# Designing a minibinder for a RinA family regulator

The target is a RinA family phage transcriptional regulator from Ruminococcus.

Target sequence: MTAKEYLQNAYKIERRVKIIENKVKKLRSQLEYAGISYESAGASHGSCNGDKMSSTIERIAEYERRQQELALILIDKRLQIEQSIDAVADADQREVLERRYLFYQRWVGKFDKENGEYIMGITDYMNYSERTIYKIHGEALKHIIVPKECSEMQ

Starting binder: NDLDENDNFPVDIDSELRRTRSYMRGIRAFLRLTPGGSAEERAARAYARRVLRLLQKLERSFEEQLRNQ

The two are predicted to dock like this:
């Protein structure tokens, strides 16, 4: 496993946590709508809607349990990556790695047309050119010691 | 190929900050409720402190990103 691949592991878990978070949000929205519909229709509704709501509650609980498991793994991976970055002697090299792999910042800034906002990149935060940031990043990766457990895929 | 996958990462910074603060509240509650009387409790507290420092870094970064939008 390369240093870059190792440093990206927390991001990969973060994506999984976000996917589950979105699934729970969707299920809770369905539950709220069903509750409103049940109350609005109230006088004649049978038990079928209650069974569907109960099944949805059970699915939410399962996803939330999985989300908690992944959150612990994510925290542990972030700690591992932070410790690896802290071992890098150069301050600029550490900052580039932190901003990229712990804070998930873009390399360069971007105007977000959808929200009408400028999203700052590492070049903006550190006041360096894109070329300089990539040079610092490339040098920083050479100083990352990949833990042995993370190397089994290579 | 000027950009890698992270440059297109759809990050909801408000959501990330709320999650970070929620975790921080949990860690702080654990530290208040766990006095460190046993070796196991002292080790758990030491781990929780490392987690809290990390979460504080994340919180500062997300707050910085929101200020600069």
């Amino acid at each position: 496993m390369t240093a870059k691949e190792y440093l990206q592991n927390a991001y990969k878990i973060e994506r999984r946590v976000k996917i589950i978070e979105n699934k729970v949000k969707k299920l809770r929205s369905q539950l709220e709508y069903a509750g409103i519909s049940y109350e609005s229709a109230g006088a004649s509704h049978g038990s079928c809607n209650g069974d569907k709501m109960s099944s949805t509650i059970e699915r939410i609980a399962e996803y939330e349990r999985r989300q908690q498991e992944l959150a612990l793994i994510l925290i542990d991976k972030r700690l591992q990556i932070e410790q690896s970055i802290d071992a890098v002697a150069d301050a600029d090299q550490r900052e580039v790695l932190e901003r990229r792999y712990l804070f998930y910042q873009r390399w360069v800034g971007k105007f977000d047309k959808e929200n009408g906002e400028y999203i700052m990149g590492i070049t903006d935060y550190m006041n360096y050119s894109e070329r300089t940031i990539y040079k610092i990043h490339g040098e920083a990766l050479k100083h990352i010691i990949v833990p042995k457990e993370c190397s089994e895929m290579q | 190929n000027d950009l890698d996958e992270n440059d297109n990462f759809p990050v909801d910074i408000d959501s990330e900050l709320r999650r970070t603060r929620s975790y921080m509240r949990g860690i702080r509650a654990f530290l208040r409720l766990t006095p460190g009387g046993s070796a196991e409790e002292r080790a758990a507290r030491a781990y929780a402190r490392r987690v809290l420092r990390l979460l504080q870094k994340l919180e500062r970064s997300f707050e910085e990103q929101l200020r600069n939008q």

All structures and binding outcomes here are predicted, not measured.

## The N-terminal loop

Q: The starting binder is the first template. Its loop residue Phe9 rests on target Tyr11 and Tyr104. Is a variant with alanine in place of Phe9 a stronger binder?

A: No, it is predicted to bind about as well, so the template stays. Ala9 makes no lasting contact, but gains elsewhere, including a salt bridge from binder Asp12 to target Lys18, may compensate.

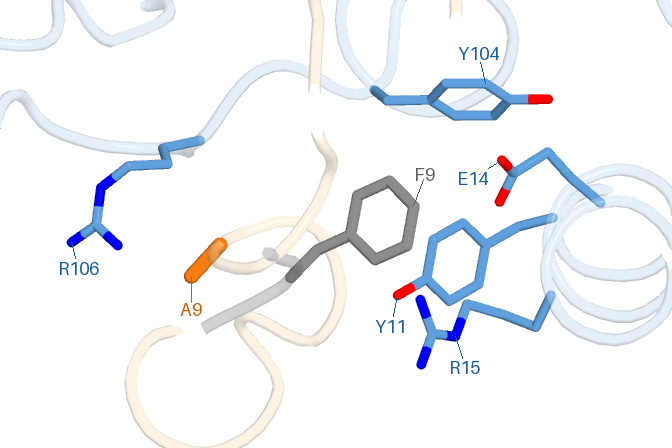
Alanine (orange) in place of Phe9 (gray), with target Tyr11 and Tyr104 (blue). The close-ups each come from a single predicted structure, whose polar contacts are dashed; the discussion ignores those that don't recur across predictions.

Q: Binder Asp7 forms a salt bridge with target Arg100 and lies against Arg106. What is the expected outcome of phenylalanine in its place?

A: Likely comparable to the template, which is kept. The ring meets target Tyr11, Arg100 and Tyr104, perhaps making up in packing for the lost charge pair.

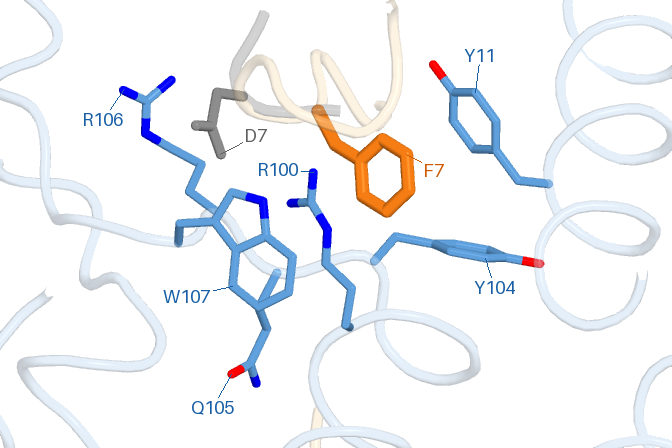
Phenylalanine in place of Asp7, with target Tyr11, Arg100 and Tyr104.

## Helix 2 around target Phe103

Q: Binder Lys57 pairs with target Glu82 and Glu98 and leans on Phe103, while binder Gln65 meets target Gln105. Is leucine in place of Lys57, with histidine in place of Gln65, favourable?

A: No, it is predicted to be highly unfavourable and is dropped. No reliable bound structure emerges. Losing the lysine's salt bridges is a plausible cause, though the histidine may contribute.

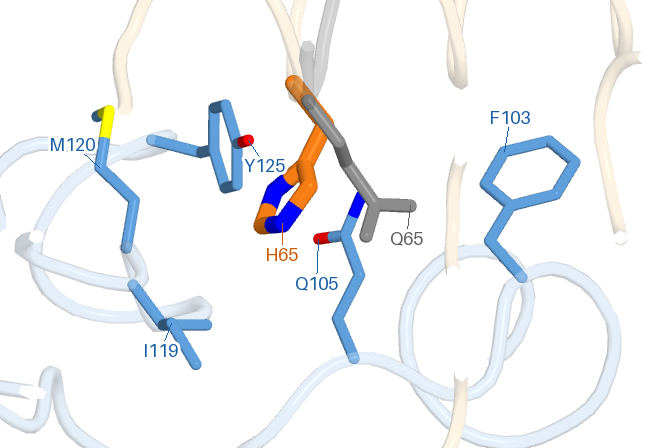
Histidine in place of Gln65, overlaid on the template's pose, with target Phe103 and Gln105.

Q: Binder Ser61 touches target Phe103, and binder Glu64 pairs with target Arg99 and rests on Tyr125. Does phenylalanine in place of both make a stronger binder?

A: No, predicted binding is far weaker, and the template stays. The binder cannot be placed with confidence. The rings may crowd the interface, and the salt bridge to target Arg99 is no longer possible.

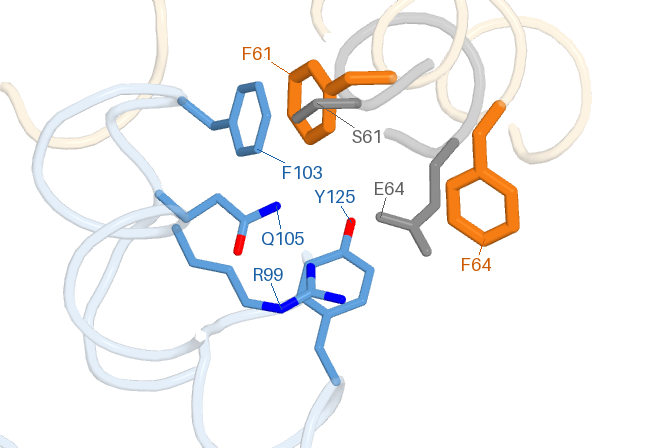
Phenylalanines in place of Ser61 and Glu64, with target Arg99, Phe103 and Tyr125.

Q: Binder Tyr23, in helix 1, grazes target Ala71, while binder Leu58 sits against target Arg78 and Phe103. What is expected of isoleucine in place of Tyr23 with arginine in place of Leu58?

A: Binding is likely severely impaired, and neither is kept. The bound arrangement is uncertain, but arginine would bring positive charge close to target Arg78, where leucine offers nonpolar packing.

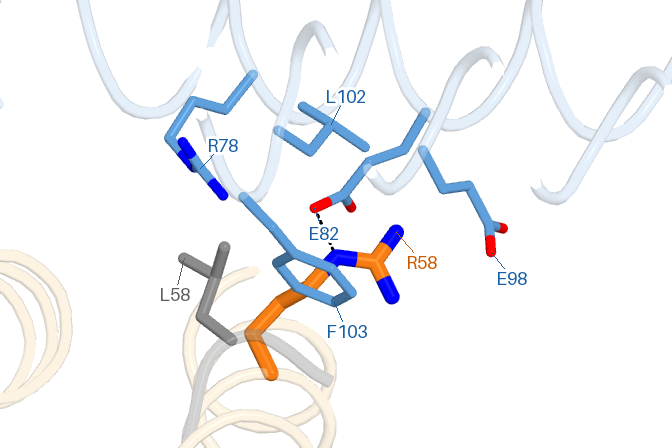
Arginine in place of Leu58, with target Arg78 and Phe103.

Q: Could you say whether glutamate in place of Lys57, the partner of target Glu82 and Glu98, is favourable?

A: No, it is computed to be highly unfavourable, so lysine stays. No dependable complex is found, probably because repulsion replaces attraction. This lone substitution suggests that the acidic patch needs a positive partner, which also fits the Leu57 variant.

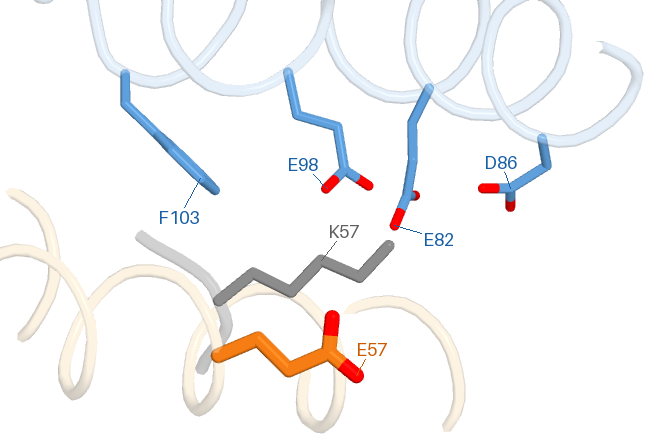
Glutamate in place of Lys57, overlaid on the template's pose, with target Glu82 and Glu98.

## Both helices and the loop

Q: In helix 1, binder Arg19 pairs with target Glu14 and Glu21 but lies near the positive Lys18. In helix 2, binder Leu54 rests on target Arg78 and Leu79. Does aspartate in place of Arg19, with phenylalanine in place of Leu54, make a stronger binder?

A: Yes, it is predicted to be stronger and becomes the template. Asp19 pairs with target Lys18, although it sits near the negative Glu21. Phe54 keeps the leucine's contacts and also reaches target Glu82 and Leu102. Either substitution could account for the gain.

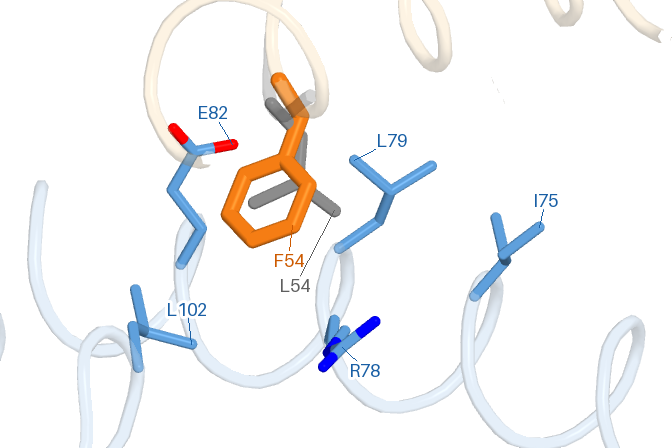
Phenylalanine in place of Leu54, with target Arg78, Leu79, Glu82 and Leu102.

Q: In the binder's loop, Leu3 brushes target Lys4 and Trp107, and binder Asn6 has no regular partner. What is expected of tyrosine in place of Leu3 with glutamate in place of Asn6?

A: Likely comparable binding, so the template stands. Tyr3 lies against target Trp107, Tyr134 and His137, hydrogen bonding to His137 and the Tyr134 backbone, while binder Glu6 stays free. The added contacts bring no clear benefit.

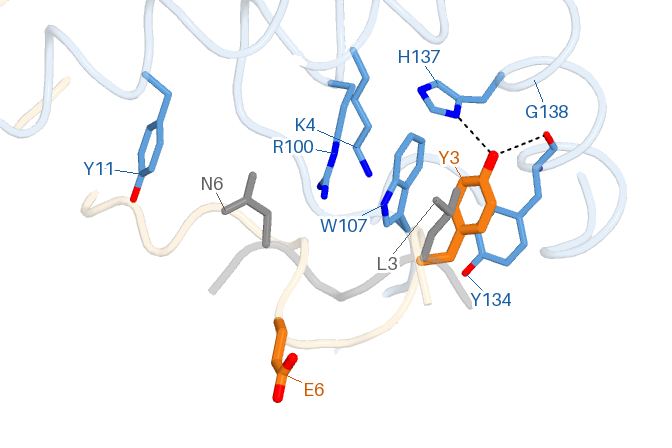
Tyrosine in place of Leu3 and glutamate in place of Asn6, with target Trp107, Tyr134 and His137.

Q: Binder Phe9 now touches target Tyr11, Arg100 and Tyr104, and binder Phe54 covers target Arg78, Leu79, Glu82 and Leu102. Is tyrosine in place of Phe9, with aspartate in place of Phe54, favourable?

A: No, the prediction is highly unfavourable, with no trustworthy bound structure, and both are dropped. Aspartate would remove hydrophobic packing and put negative charge near target Glu82, though this variant cannot separate that from the tyrosine's effect.

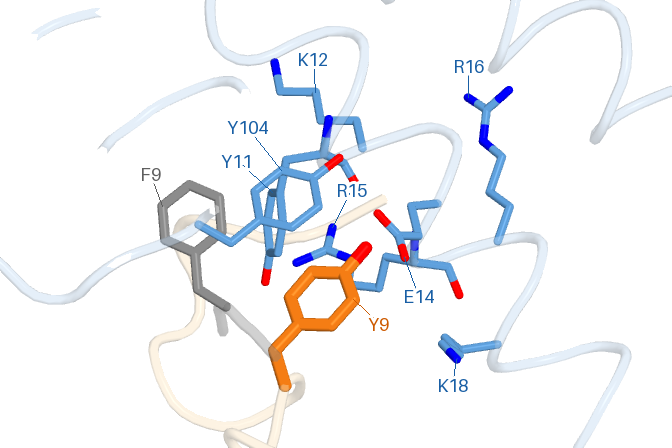
Tyrosine in place of Phe9, overlaid on the template's pose, with target Tyr11 and Tyr104.

Q: Tyrosine in place of Phe9 now comes with tryptophan in place of Leu3, which skims target Lys4 and Trp107. Is this variant a stronger binder?

A: No, it is modelled as weaker and is not kept. Trp3 finds no stable partner, and Tyr9 holds target Tyr11 and Tyr104 but loses Arg100. The milder loss here suggests that Asp54 does much of the harm in the previous variant.

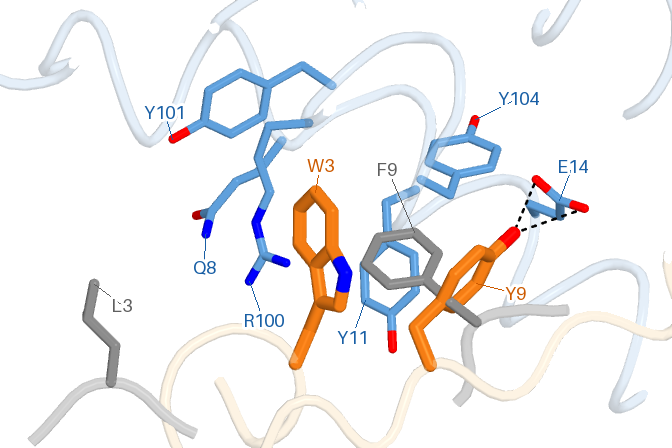
Tryptophan in place of Leu3 and tyrosine in place of Phe9, with the template overlaid on the new pose beside target Tyr11, Arg100 and Tyr104.

Q: In this template, Asp7 has no lasting contact, while Phe54 spans target Arg78, Leu79, Glu82 and Leu102. What is expected of glycine in place of Asp7 with leucine in place of Phe54?

A: Likely improved binding, and this variant becomes the template. The Gly7 backbone hydrogen bonds to target Arg100, and binder Asp2 gains a salt bridge to target Arg15. Leu54 returns to its smaller footprint on target Arg78 and Leu79. Glycine's flexibility may help the loop settle, but neither substitution is tested alone.

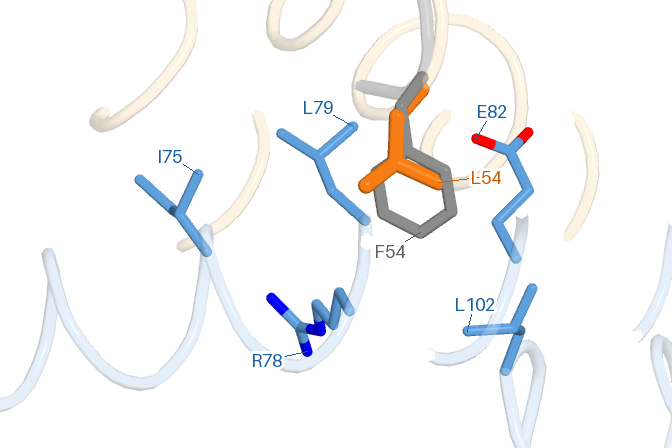
Leucine in place of Phe54, with target Arg78, Leu79, Glu82 and Leu102.

## Helix 1 and its neighbours

Q: Binder Glu16 pairs with target Lys18 and Arg78, touches Tyr104 and lies near the like-charged Glu14. Binder Tyr23 rests on target Ala71. Is asparagine in place of Glu16, with isoleucine in place of Tyr23, favourable?

A: No, it is predicted to be unfavourable, and the template stays. Asn16 keeps none of the glutamate's salt bridges or packing, instead hydrogen bonding to target Glu14, while Ile23 shifts to target Ile75. Asparagine may be too short here, though losing the tyrosine could also matter.

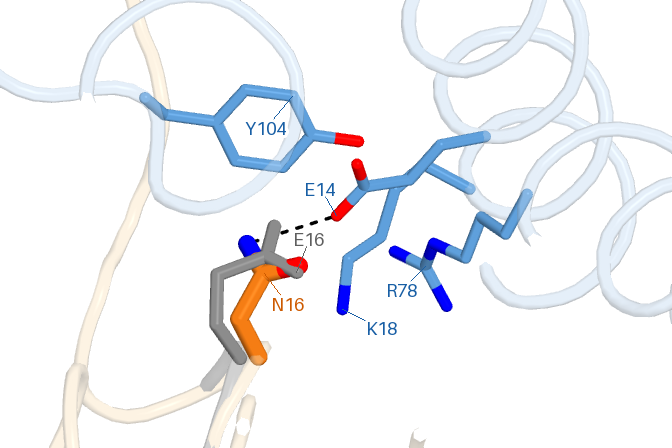
Asparagine in place of Glu16, with target Glu14, Lys18, Arg78 and Tyr104.

Q: Binder Phe9 now nestles among target Gln8, Tyr11, Arg100, Tyr101 and Tyr104, and binder Ser15 hydrogen bonds to target Lys18. Does isoleucine in place of Phe9, with glutamine in place of Ser15, make a stronger binder?

A: No, it is computed to be weaker and is set aside. Ile9 reaches only target Tyr11 and Tyr104, and Gln15 loses the hydrogen bond. Binder Pro10 and Val11 also let go of target Tyr11. The ring may matter more here than in the starting loop, which tolerates alanine, or Gln15 may be responsible.

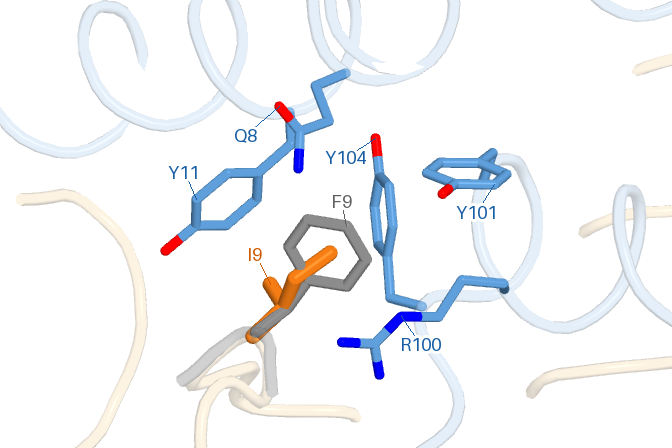
Isoleucine in place of Phe9, with target Gln8, Tyr11, Arg100, Tyr101 and Tyr104.

Q: Binder Glu16 bridges target Lys18 and Arg78, and binder Ser61 meets target Phe103. What is expected of glutamine in place of Glu16 with glycine in place of Ser61?

A: Likely comparable binding, leaving the template unchanged. Gln16 hydrogen bonds to target Glu14 and Arg78 and still touches Tyr104, while Gly61 only grazes target Phe103. Set beside the asparagine variant, this suggests that reach matters more than charge at position 16.

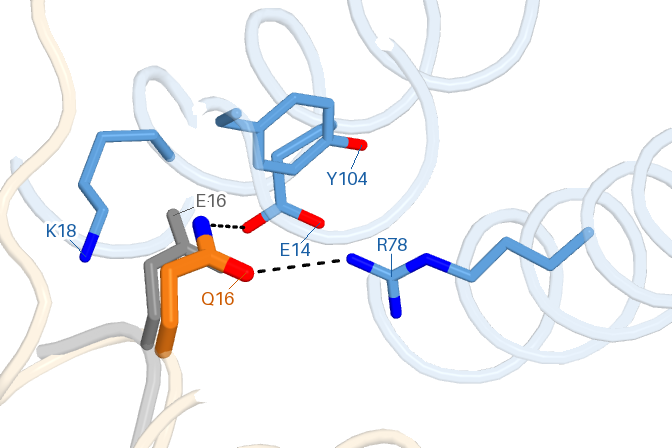
Glutamine in place of Glu16, with target Glu14, Lys18, Arg78 and Tyr104.

## The packing face of helix 2

Q: Binder Val51 sits against target Ile75 and Leu79. Could you say whether alanine in place of Val51 is favourable?

A: Yes, it is predicted to be favourable and joins the template. Ala51 makes only light contact with those residues, while binder Arg50 now lies on target Leu79. The smaller side chain may let the helix seat more comfortably, though the contacts alone do not establish why.

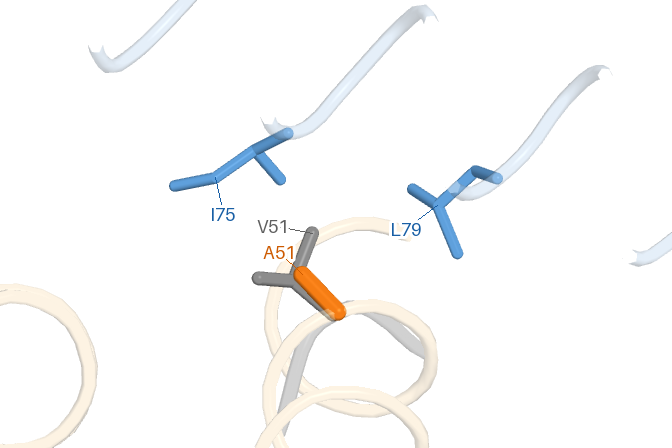
Alanine in place of Val51, with target Ile75 and Leu79.

Q: Binder Leu3 now brushes target Gln8, and binder Ser61 rests on target Phe103. Does serine in place of Leu3, with tyrosine in place of Ser61, make a stronger binder?

A: No, predicted binding is weaker, and neither is kept. Ser3 has no regular partner. Tyr61 adds contact with target Gln105, but binder Glu16 loses its salt bridge to target Arg78, and the loop loses some packing on target Tyr11. Bulk at position 61 may shift the binder, consistent with the Phe61 variant.

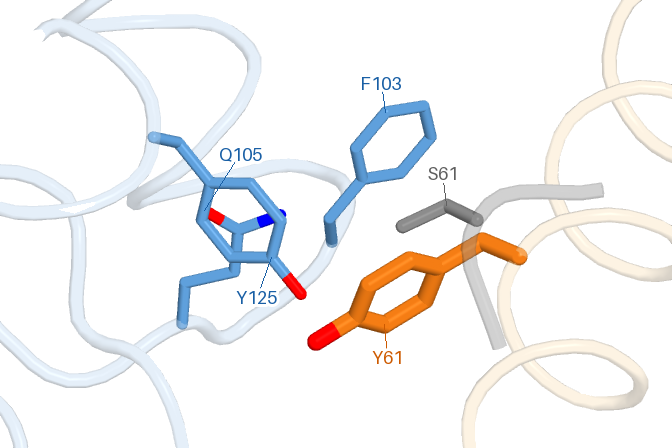
Tyrosine in place of Ser61, with target Phe103, Gln105 and Tyr125.

## The whole interface

The best design has glycine in place of Asp7, aspartate in place of Arg19 and alanine in place of Val51. It is predicted to bind far better than the start, with a confidently modelled interface.

Final binder: NDLDENGNFPVDIDSELRDTRSYMRGIRAFLRLTPGGSAEERAARAYARRALRLLQKLERSFEEQLRNQ

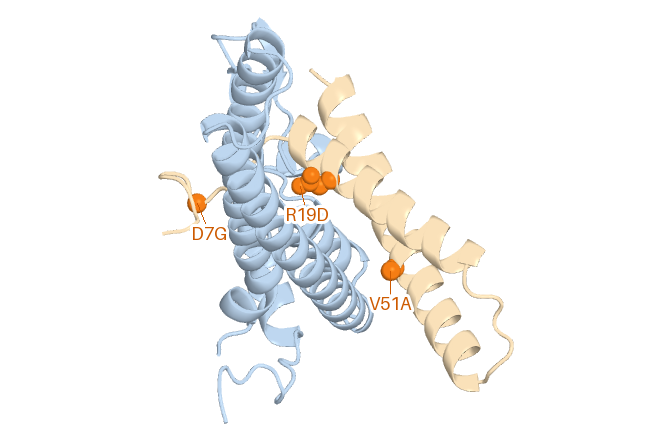
The final complex, with the target pale blue, the binder pale orange and side chains that differ from the start as orange spheres.

On binder helix 2, the predictions favour a positive Lys57 for target Glu82 and Glu98, hydrophobic residues at 54 and 58 against target Arg78, Leu79 and Phe103, and small side chains at 51 and 61. On helix 1, they favour a long polar residue at 16 that reaches target Arg78 and Tyr104, with binder Ser15 and Asp19 facing target Lys18. In the loop, they favour Phe9 among the target's tyrosines and Gly7 offering its backbone to target Arg100.

The clearest thing to avoid is negative charge at binder position 57. Paired substitutions also argue, less directly, against aspartate at 54, arginine at 58 and aromatic bulk at 61.